# Minibinder mutations at the interface with an MqsA family antitoxin

The target is a type II toxin-antitoxin system MqsA family antitoxin from a Chloroflexota bacterium.

Target sequence: MDTQEEKMMSCSFCGGELEERLVQHEYRWEGKLFVFEDIPARVCRQCGEKYFDAKVVKAMERAVLCQLKPKRILQVPLFSYSEVAVA

Starting binder sequence: GKLSASTAKLIKAVIAEFDLNEKGAMVEDERGNYIQLLMRPDGDNLIYDAIFYINGRTRRARKIAKAKLSKRAIKRFVEREMRRFLRENQ

Structure prediction before any mutation:
């Protein structure tokens, strides 16, 4: 009999049901933004909190800290307020 | 303490998730704030690393232990470092 590690299926704060989904996560480290897609998470149906397992978190950390080659580089528009304010 | 309800909630959630596996967890609220907590062995030590991303700011904290920390000890570590982080941003 193979037993998997027990997973929490109730939200720790609100008691709502957790639903397994693939999510996008914006990982922030040392002033940089890294975007991960298709990250497995358990998401609370009531309050929206997302829970990520150790293996998933360690994989994201490794990608960031070891500077693994990303799938692609996203280009993000940057504005200053002075450029968008109208006189 | 001086922790907001939402911050205290995040800490409680990540500690509960970490307690189930004692290897690592991350919990993110609906506003995108998150706490990551990881443990890894390093020689005779256990290294606990926390990352906070709260209200657009981030901080890392580390605790080195000779033996596995209790849930209470890990919670105290995370809470202490969160309070320090919040003070530094004022």
């Amino acid at each position: 009999m193979d037993t998997q590690e027990e997973k929490m299926m109730s939200c720790s704060f609100c008691g709502g049901e957790l639903e397994e989904r693939l999510v996008q996560h914006e990982y922030r480290w040392e002033g940089k933004l890294f975007v991960f897609e298709d990250i497995p998470a358990r998401v609370c149906r009531q309050c929206g909190e997302k829970y990520f397992d150790a293996k998933v978190v360690k994989a994201m950390e490794r990608a960031v800290l070891c500077q693994l080659k990303p799938k692609r580089i996203l280009q993000v528009p940057l504005f200053s307020y002075s450029e968008v304010a109208v006189a | 303490g001086k922790l907001s309800a939402s911050t205290a909630k995040l800490i409680k959630a990540v500690i509960a998730e970490f307690d189930l596996n004692e290897k690592g967890a991350m919990v993110e609220d609906e506003r995108g704030n998150y706490i990551q907590l990881l443990m890894r062995p390093d020689g005779d030590n256990l290294i606990y690393d926390a990352i906070f991303y709260i209200n657009g700011r981030t901080r890392r904290a580390r605790k080195i232990a000779k033996a596995k920390l209790s849930k209470r000890a890990i919670k105290r570590f995370v809470e202490r470092e969160m309070r320090r982080f919040l003070r530094e941003n004022q």

All structures and effects on binding reported here are computed, not measured.

## The first two strands and the first helix

M26I/Y34H is predicted to weaken affinity greatly relative to the starting design. On the binder's first strand, Met26 pairs its backbone with target Phe52 and rests against His25, Phe52 and Val57. On the second, Tyr34 meets target His25 and hydrogen-bonds to the Arg28 backbone. The mutant cannot be placed reliably on the target. Branched isoleucine or shorter histidine may fit this patch poorly, but their effects cannot be separated.

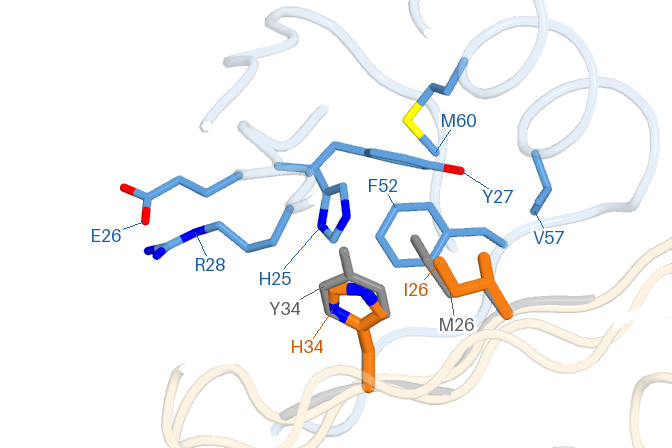
M26I/Y34H overlaid on the earlier pose near target His25, Arg28, Phe52 and Val57, with old side chains gray, new ones orange and target residues blue. In every panel, a dashed line is a polar contact in that particular model; the text follows the consensus of the predictions, so the two can differ.

Carrying K9Q/E17Y/E28R, the binder falls far below the starting design in predicted binding. Originally, binder Lys9 lies against target Phe13, Glu17 forms a salt bridge with target Arg42, and Glu28 hydrogen-bonds to target His25 and pairs backbones with Lys50. No dependable pose emerges. Removing both acids and placing arginine near target Lys50 may be electrostatically unfavorable.

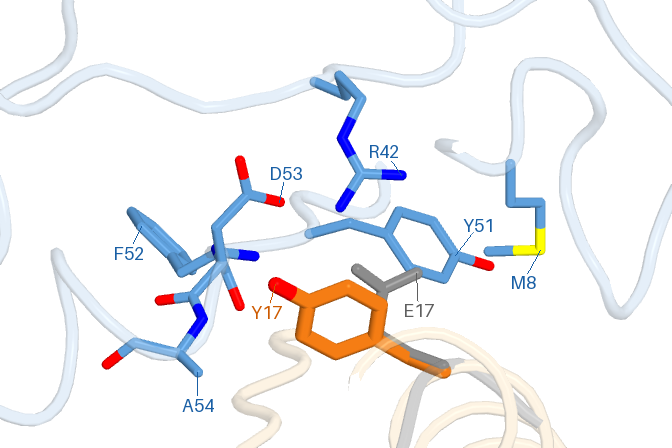
E17Y overlaid on the earlier pose, near target Arg42, Tyr51 and Asp53.

There is reason to expect that K9S alone makes binding much weaker. The binding mode becomes uncertain. Lysine has a long hydrocarbon stem, and serine is probably too short to reach from the first helix to the ring of target Phe13.

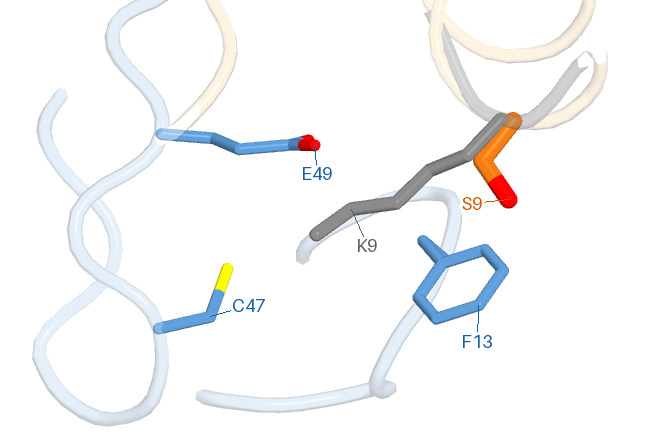
K9S overlaid on the earlier pose, near target Phe13, Cys47 and Glu49.

The binder with Y34F/R40M is predicted to underperform the starting design. Phenylalanine lacks the hydroxyl that binder Tyr34 offers to the backbone of target Arg28, while binder Arg40 has no persistent contact to lose. The hydroxyl is a plausible cause, though it is not tested alone and the mutant's pose is unresolved.

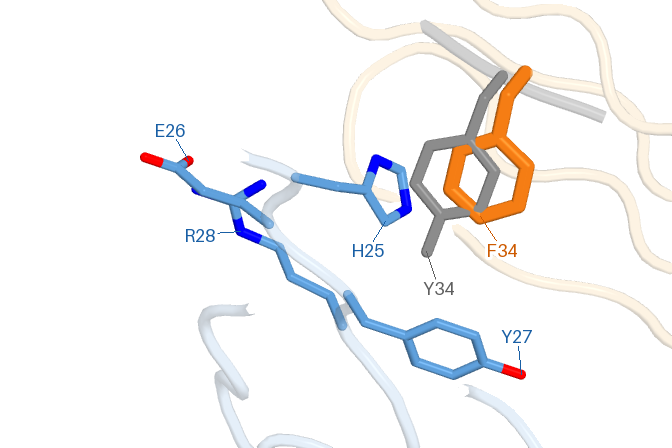
Y34F beside target His25, Tyr27 and Arg28.

## The loops and strand edge facing target Cys47 to Val57

Given E30R, predicted binding rises, and this mutant becomes the best design so far. The binder's loop residue only grazes target Cys47 as either glutamate or arginine, so the contacts do not explain the gain. Arg30 is carried forward.

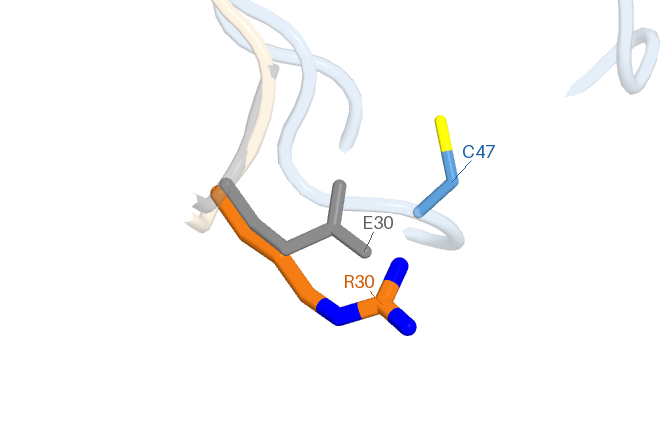
E30R beside target Cys47.

Q36Y lowers predicted affinity and is not kept. On the binder's second strand, Gln36 hydrogen-bonds to target Tyr27 and lies against Tyr27 and Val57. Tyrosine keeps that packing, reaches target Met60 and hydrogen-bonds to His25 instead, while the backbone of binder Glu22 gains a bond to target Lys58. Added contacts do not guarantee improvement, and a rigid ring may suit this site less well than a flexible chain.

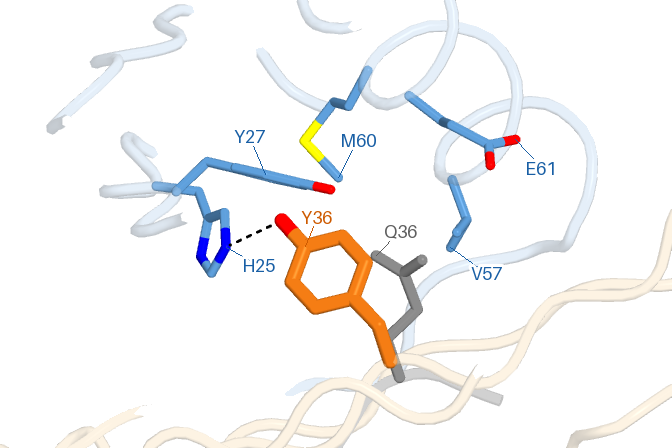
Q36Y among target His25, Tyr27, Val57 and Met60.

A mutant carrying E17K/L20M/E28L trails the best design so far by a wide margin in predicted binding. It has no well-defined pose. Lysine puts a positive charge where binder Glu17 pairs with target Arg42, leucine cannot reproduce the hydrogen bond from Glu28 to target His25, and methionine replaces the loop leucine resting on target Met8. Any of these could contribute.

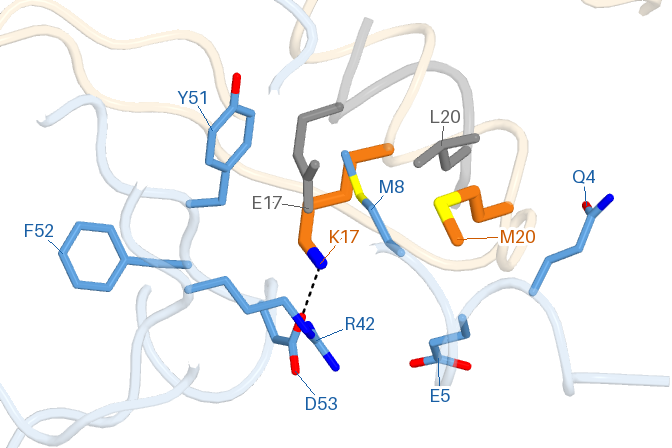
E17K/L20M near target Met8, Arg42 and Tyr51.

E28W is expected to make binding much weaker. The mutant no longer docks convincingly. Binder Glu28 sits where the first strand pairs with target Lys50, with its side chain against Lys50 and His25, and a bulky indole probably crowds this junction.

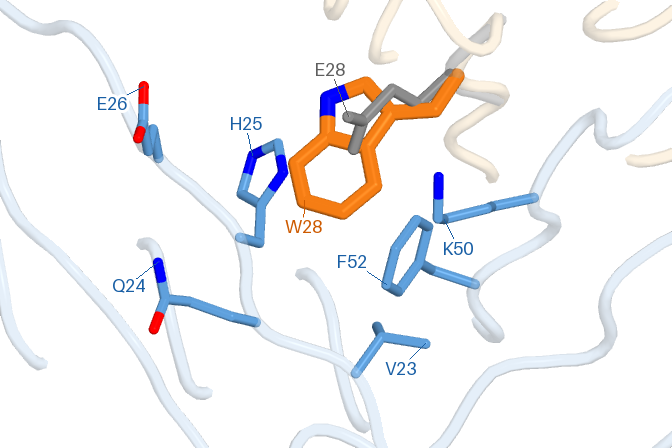
E28W overlaid on the earlier pose, among target His25, Lys50 and Phe52.

The binder with K12R/E28S roughly matches the best design so far in predicted binding and is not adopted. Binder Arg12 only brushes target Ser12. Ser28 gives up the side-chain contacts with target His25 and Lys50 but preserves the backbone bond to Lys50. This suggests that strand pairing matters more here than the glutamate's charge.

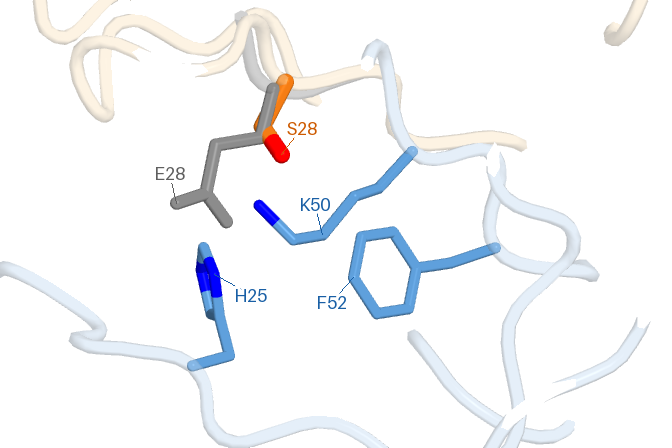
E28S beside target His25, Lys50 and Phe52.

With L20I/Q36R, computed binding stays about level, and the pair is set aside. Binder Ile20 loses the leucine's packing against target Met8 and just reaches Glu5. Arg36 still lies against target Tyr27 and Val57, without the hydrogen bond to Tyr27. Binder Tyr34 also loses its bond to target Arg28, and Ile51 its contact with target Trp29. These losses appear to be either inexpensive or offset.

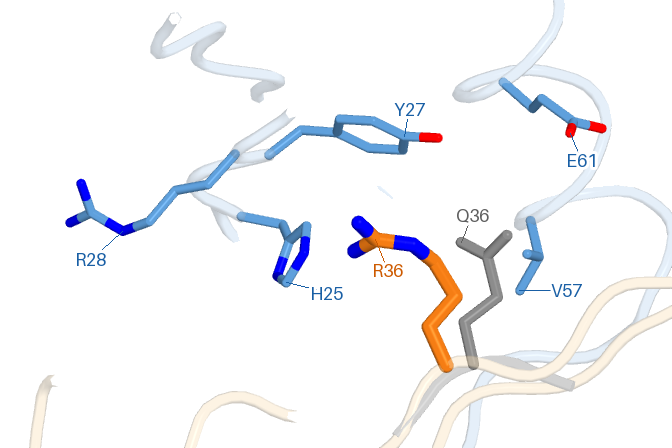
Q36R near target Tyr27, Val57 and Glu61.

M26W/R30L sharply weakens predicted affinity. No credible pose is found. Binder Met26 fits against target His25 and Phe52 within the paired strands, where tryptophan may be too large. The mutant also removes the beneficial Arg30 near target Cys47, so the loss cannot be assigned to position 26 alone.

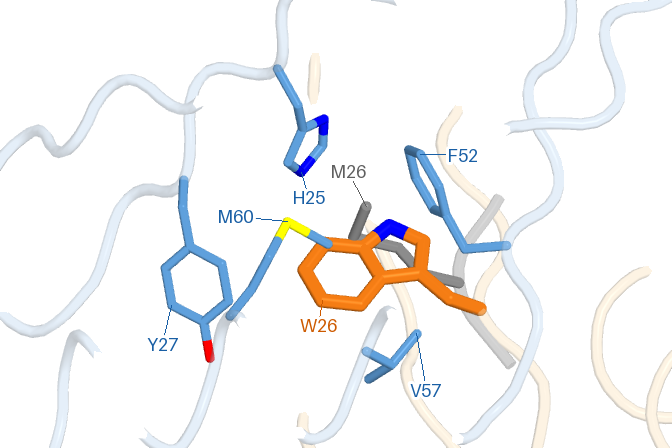
M26W among target His25, Tyr27, Phe52 and Val57.

## The helix face and its adjoining loop

Carrying E17M/Y34N/Y53Q, the binder is predicted to bind about as well as the best design so far, which stays in place. Binder Met17 retains packing against target Tyr51 without the Arg42 salt bridge, Asn34 scarcely reaches target His25, and Gln53 stays against target Arg28, now hydrogen-bonding to its backbone. Binder Leu10 and Ala13 gain contact with target Phe13, while Glu28 stops packing against target Lys50. The new helix contacts may compensate for the losses.

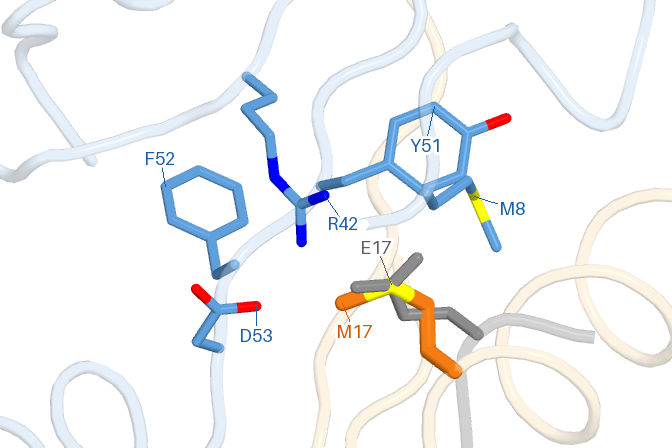
E17M near target Arg42, Tyr51 and Asp53.

There is reason to expect that K9E/D29N makes binding neither much stronger nor much weaker, and it is not retained. Binder Glu9 lies against target Phe13 just as lysine does. Asn29 settles against target Glu49, which aspartate only skims, and Glu28 loses its packing against target Lys50. Taken with K9S, this suggests that reach matters more than charge at position 9.

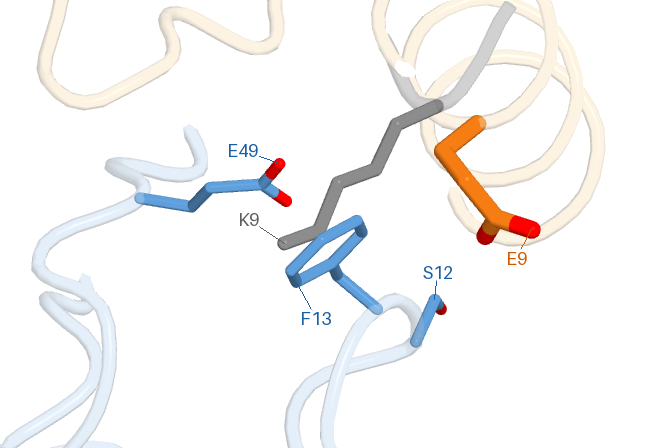
K9E near target Ser12, Phe13 and Glu49.

The binder with A16E/L20E/G24A is modelled as roughly equal to the best design so far and does not replace it. Binder Ala24 packs against target Ala54, Val57 and Lys58, where glycine makes little contact, and Glu22 engages target Ala54 and Lys58. In exchange, binder Leu38 loses target Val57 and Lys58, and Glu20 loses target Met8. Position 16 remains at the fringe of target Ser12. The gains and losses may cancel.

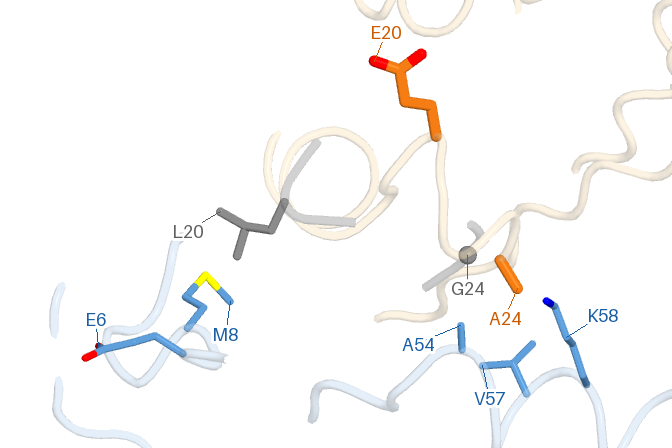
G24A/L20E with target Met8, Ala54, Val57 and Lys58.

## The sheet facing target Tyr27 to Glu30

Predicted binding rises with K23P/R60E, and both mutations are carried forward. On the binder's fourth strand, Glu60 keeps the arginine's packing against target Trp29 and adds a hydrogen bond to the backbone of target Glu30, despite their like charges. Pro23 makes only light contact with target Ala54 and Lys58 but may stiffen its loop. Binder Glu22 now meets target Ala54, and Ile51 meets target Tyr27. Either mutation could account for the gain.

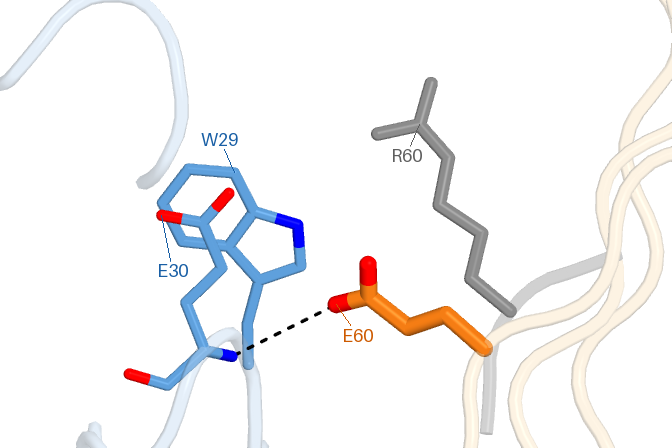
R60E beside target Trp29 and Glu30.

D29E/Y34M/E60D greatly reduces computed affinity. Binder Glu29 presses a negative charge against target Glu49, and Met34 loses the tyrosine's contacts with target His25 and Arg28. The shorter Asp60 remains near the charge of target Glu30 but loses both the hydrogen bond and the Trp29 packing. The backbone bond from binder Gly24 to target Ala54 also goes, as does the contact of Ile51 with target Tyr27. Repulsion and lost packing probably combine.

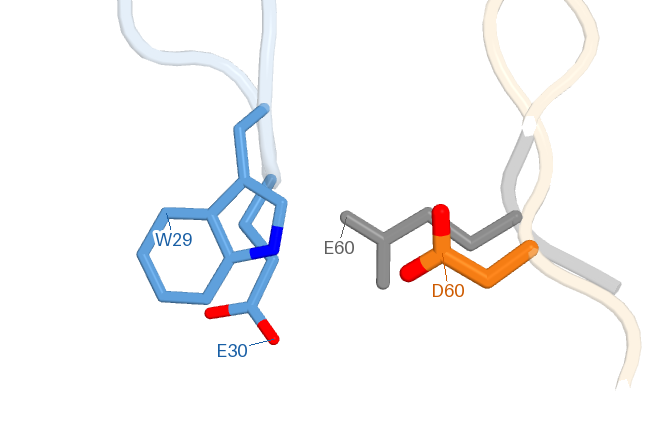
E60D beside target Trp29 and Glu30.

A mutant carrying only Q36L is predicted to bind far less well than the best design so far. Its placement on the target is uncertain. Leucine cannot hydrogen-bond to target Tyr27, but L20I/Q36R also lacks that bond at no evident cost. A more consistent inference is that the site prefers a long, flexible side chain with a polar tip.

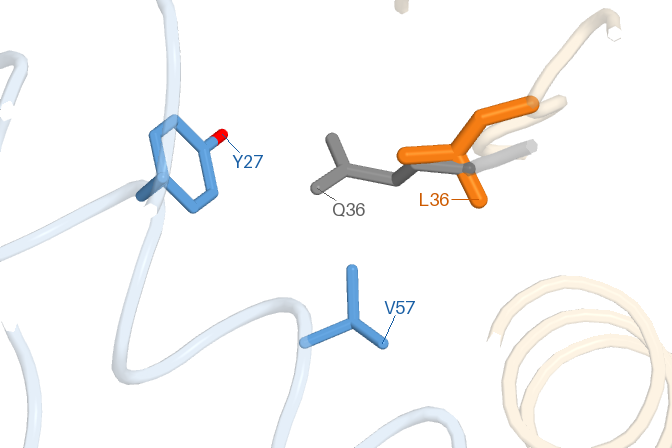
Q36L overlaid on the earlier pose, beside target Tyr27 and Val57.

E17L/Q36R is expected to make binding stronger, and both mutations are kept. Binder Leu17 gives up the salt bridge to target Arg42 but stays against Tyr51, a suitable partner for a nonpolar side chain. Arg36 lies along target Tyr27 and Val57 and hydrogen-bonds to the Arg28 backbone instead of Tyr27, while binder Ile51 loses target Tyr27. Because Q36R is neutral alongside L20I, the gain may depend on Leu17 or on the changed background.

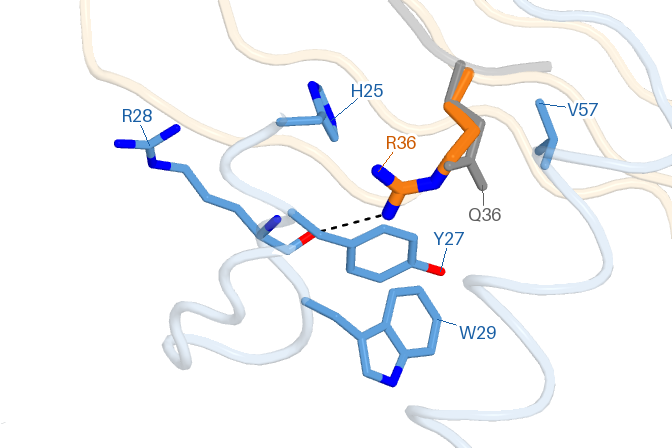
Q36R among target Tyr27, Arg28 and Val57.

The binder with Y48F/I51D/K63V is predicted to outbind the best design so far, and all three mutations are retained. None of the new side chains holds a lasting target contact, and Asp51 gives up the isoleucine's packing against target Trp29. Binder Thr58 gains contact with target Arg28, which could reflect a small shift of the sheet, but the contacts offer no clear explanation.

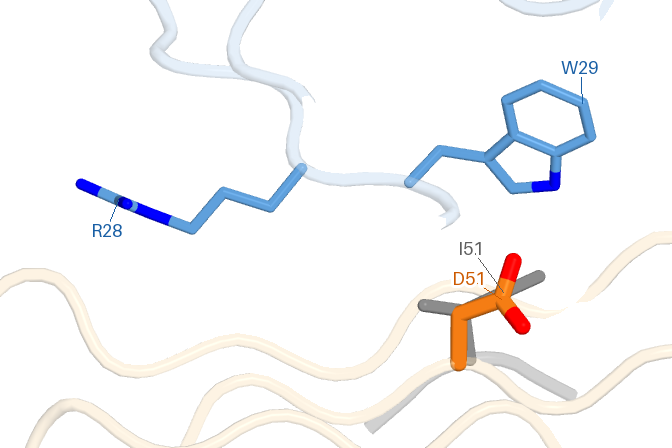
I51D near target Arg28 and Trp29.

## The interface as a whole

This last mutant is the best design overall. It carries E17L/K23P/E30R/Q36R/Y48F/I51D/R60E/K63V, has a confidently modelled interface, and is predicted to bind far better than the starting design.

Final binder sequence: GKLSASTAKLIKAVIALFDLNEPGAMVEDRRGNYIRLLMRPDGDNLIFDADFYINGRTREARVIAKAKLSKRAIKRFVEREMRRFLRENQ

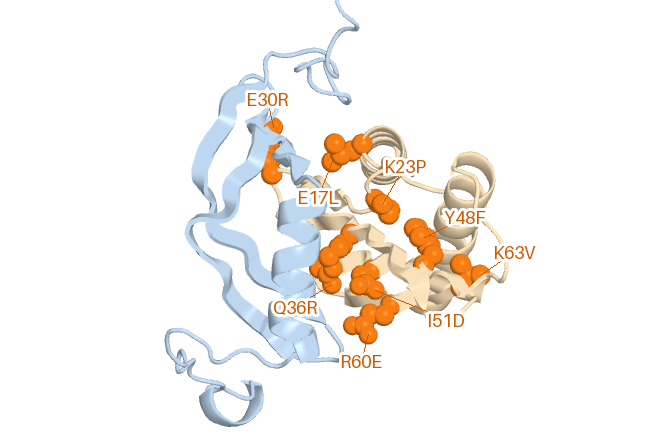
The final complex, with the target pale blue, the binder pale orange and side chains that differ from the start as orange spheres.

The predictions favor a binder whose first strand pairs with target Phe52 and Lys50 through positions 26 and 28. Methionine is the only supported choice at 26, although alternatives appear only in combinations, while 28 accepts glutamate or serine. On the helix, they favor a side chain at 9 long enough to reach target Phe13, of either charge, and one at 17, such as leucine, that packs against target Tyr51. The salt bridge to target Arg42 appears dispensable.

Across the binder's sheet, the favored residues are arginine or glutamine at 36 against target Tyr27 and Val57, and a long side chain such as glutamate at 60 against target Trp29. Tyr34 bridges target His25 and Arg28, though one combination tolerates asparagine, and the unvaried Leu38 covers the target helix. Arginine is preferred to glutamate at binder position 30, for reasons that remain unclear.

The predictions argue against serine at binder position 9, tryptophan at 28, and leucine or tyrosine at 36. With less certainty, because the mutations come in groups, they also disfavor branching or bulk at 26, lysine at 17, a longer acid at 29 and a shorter one at 60.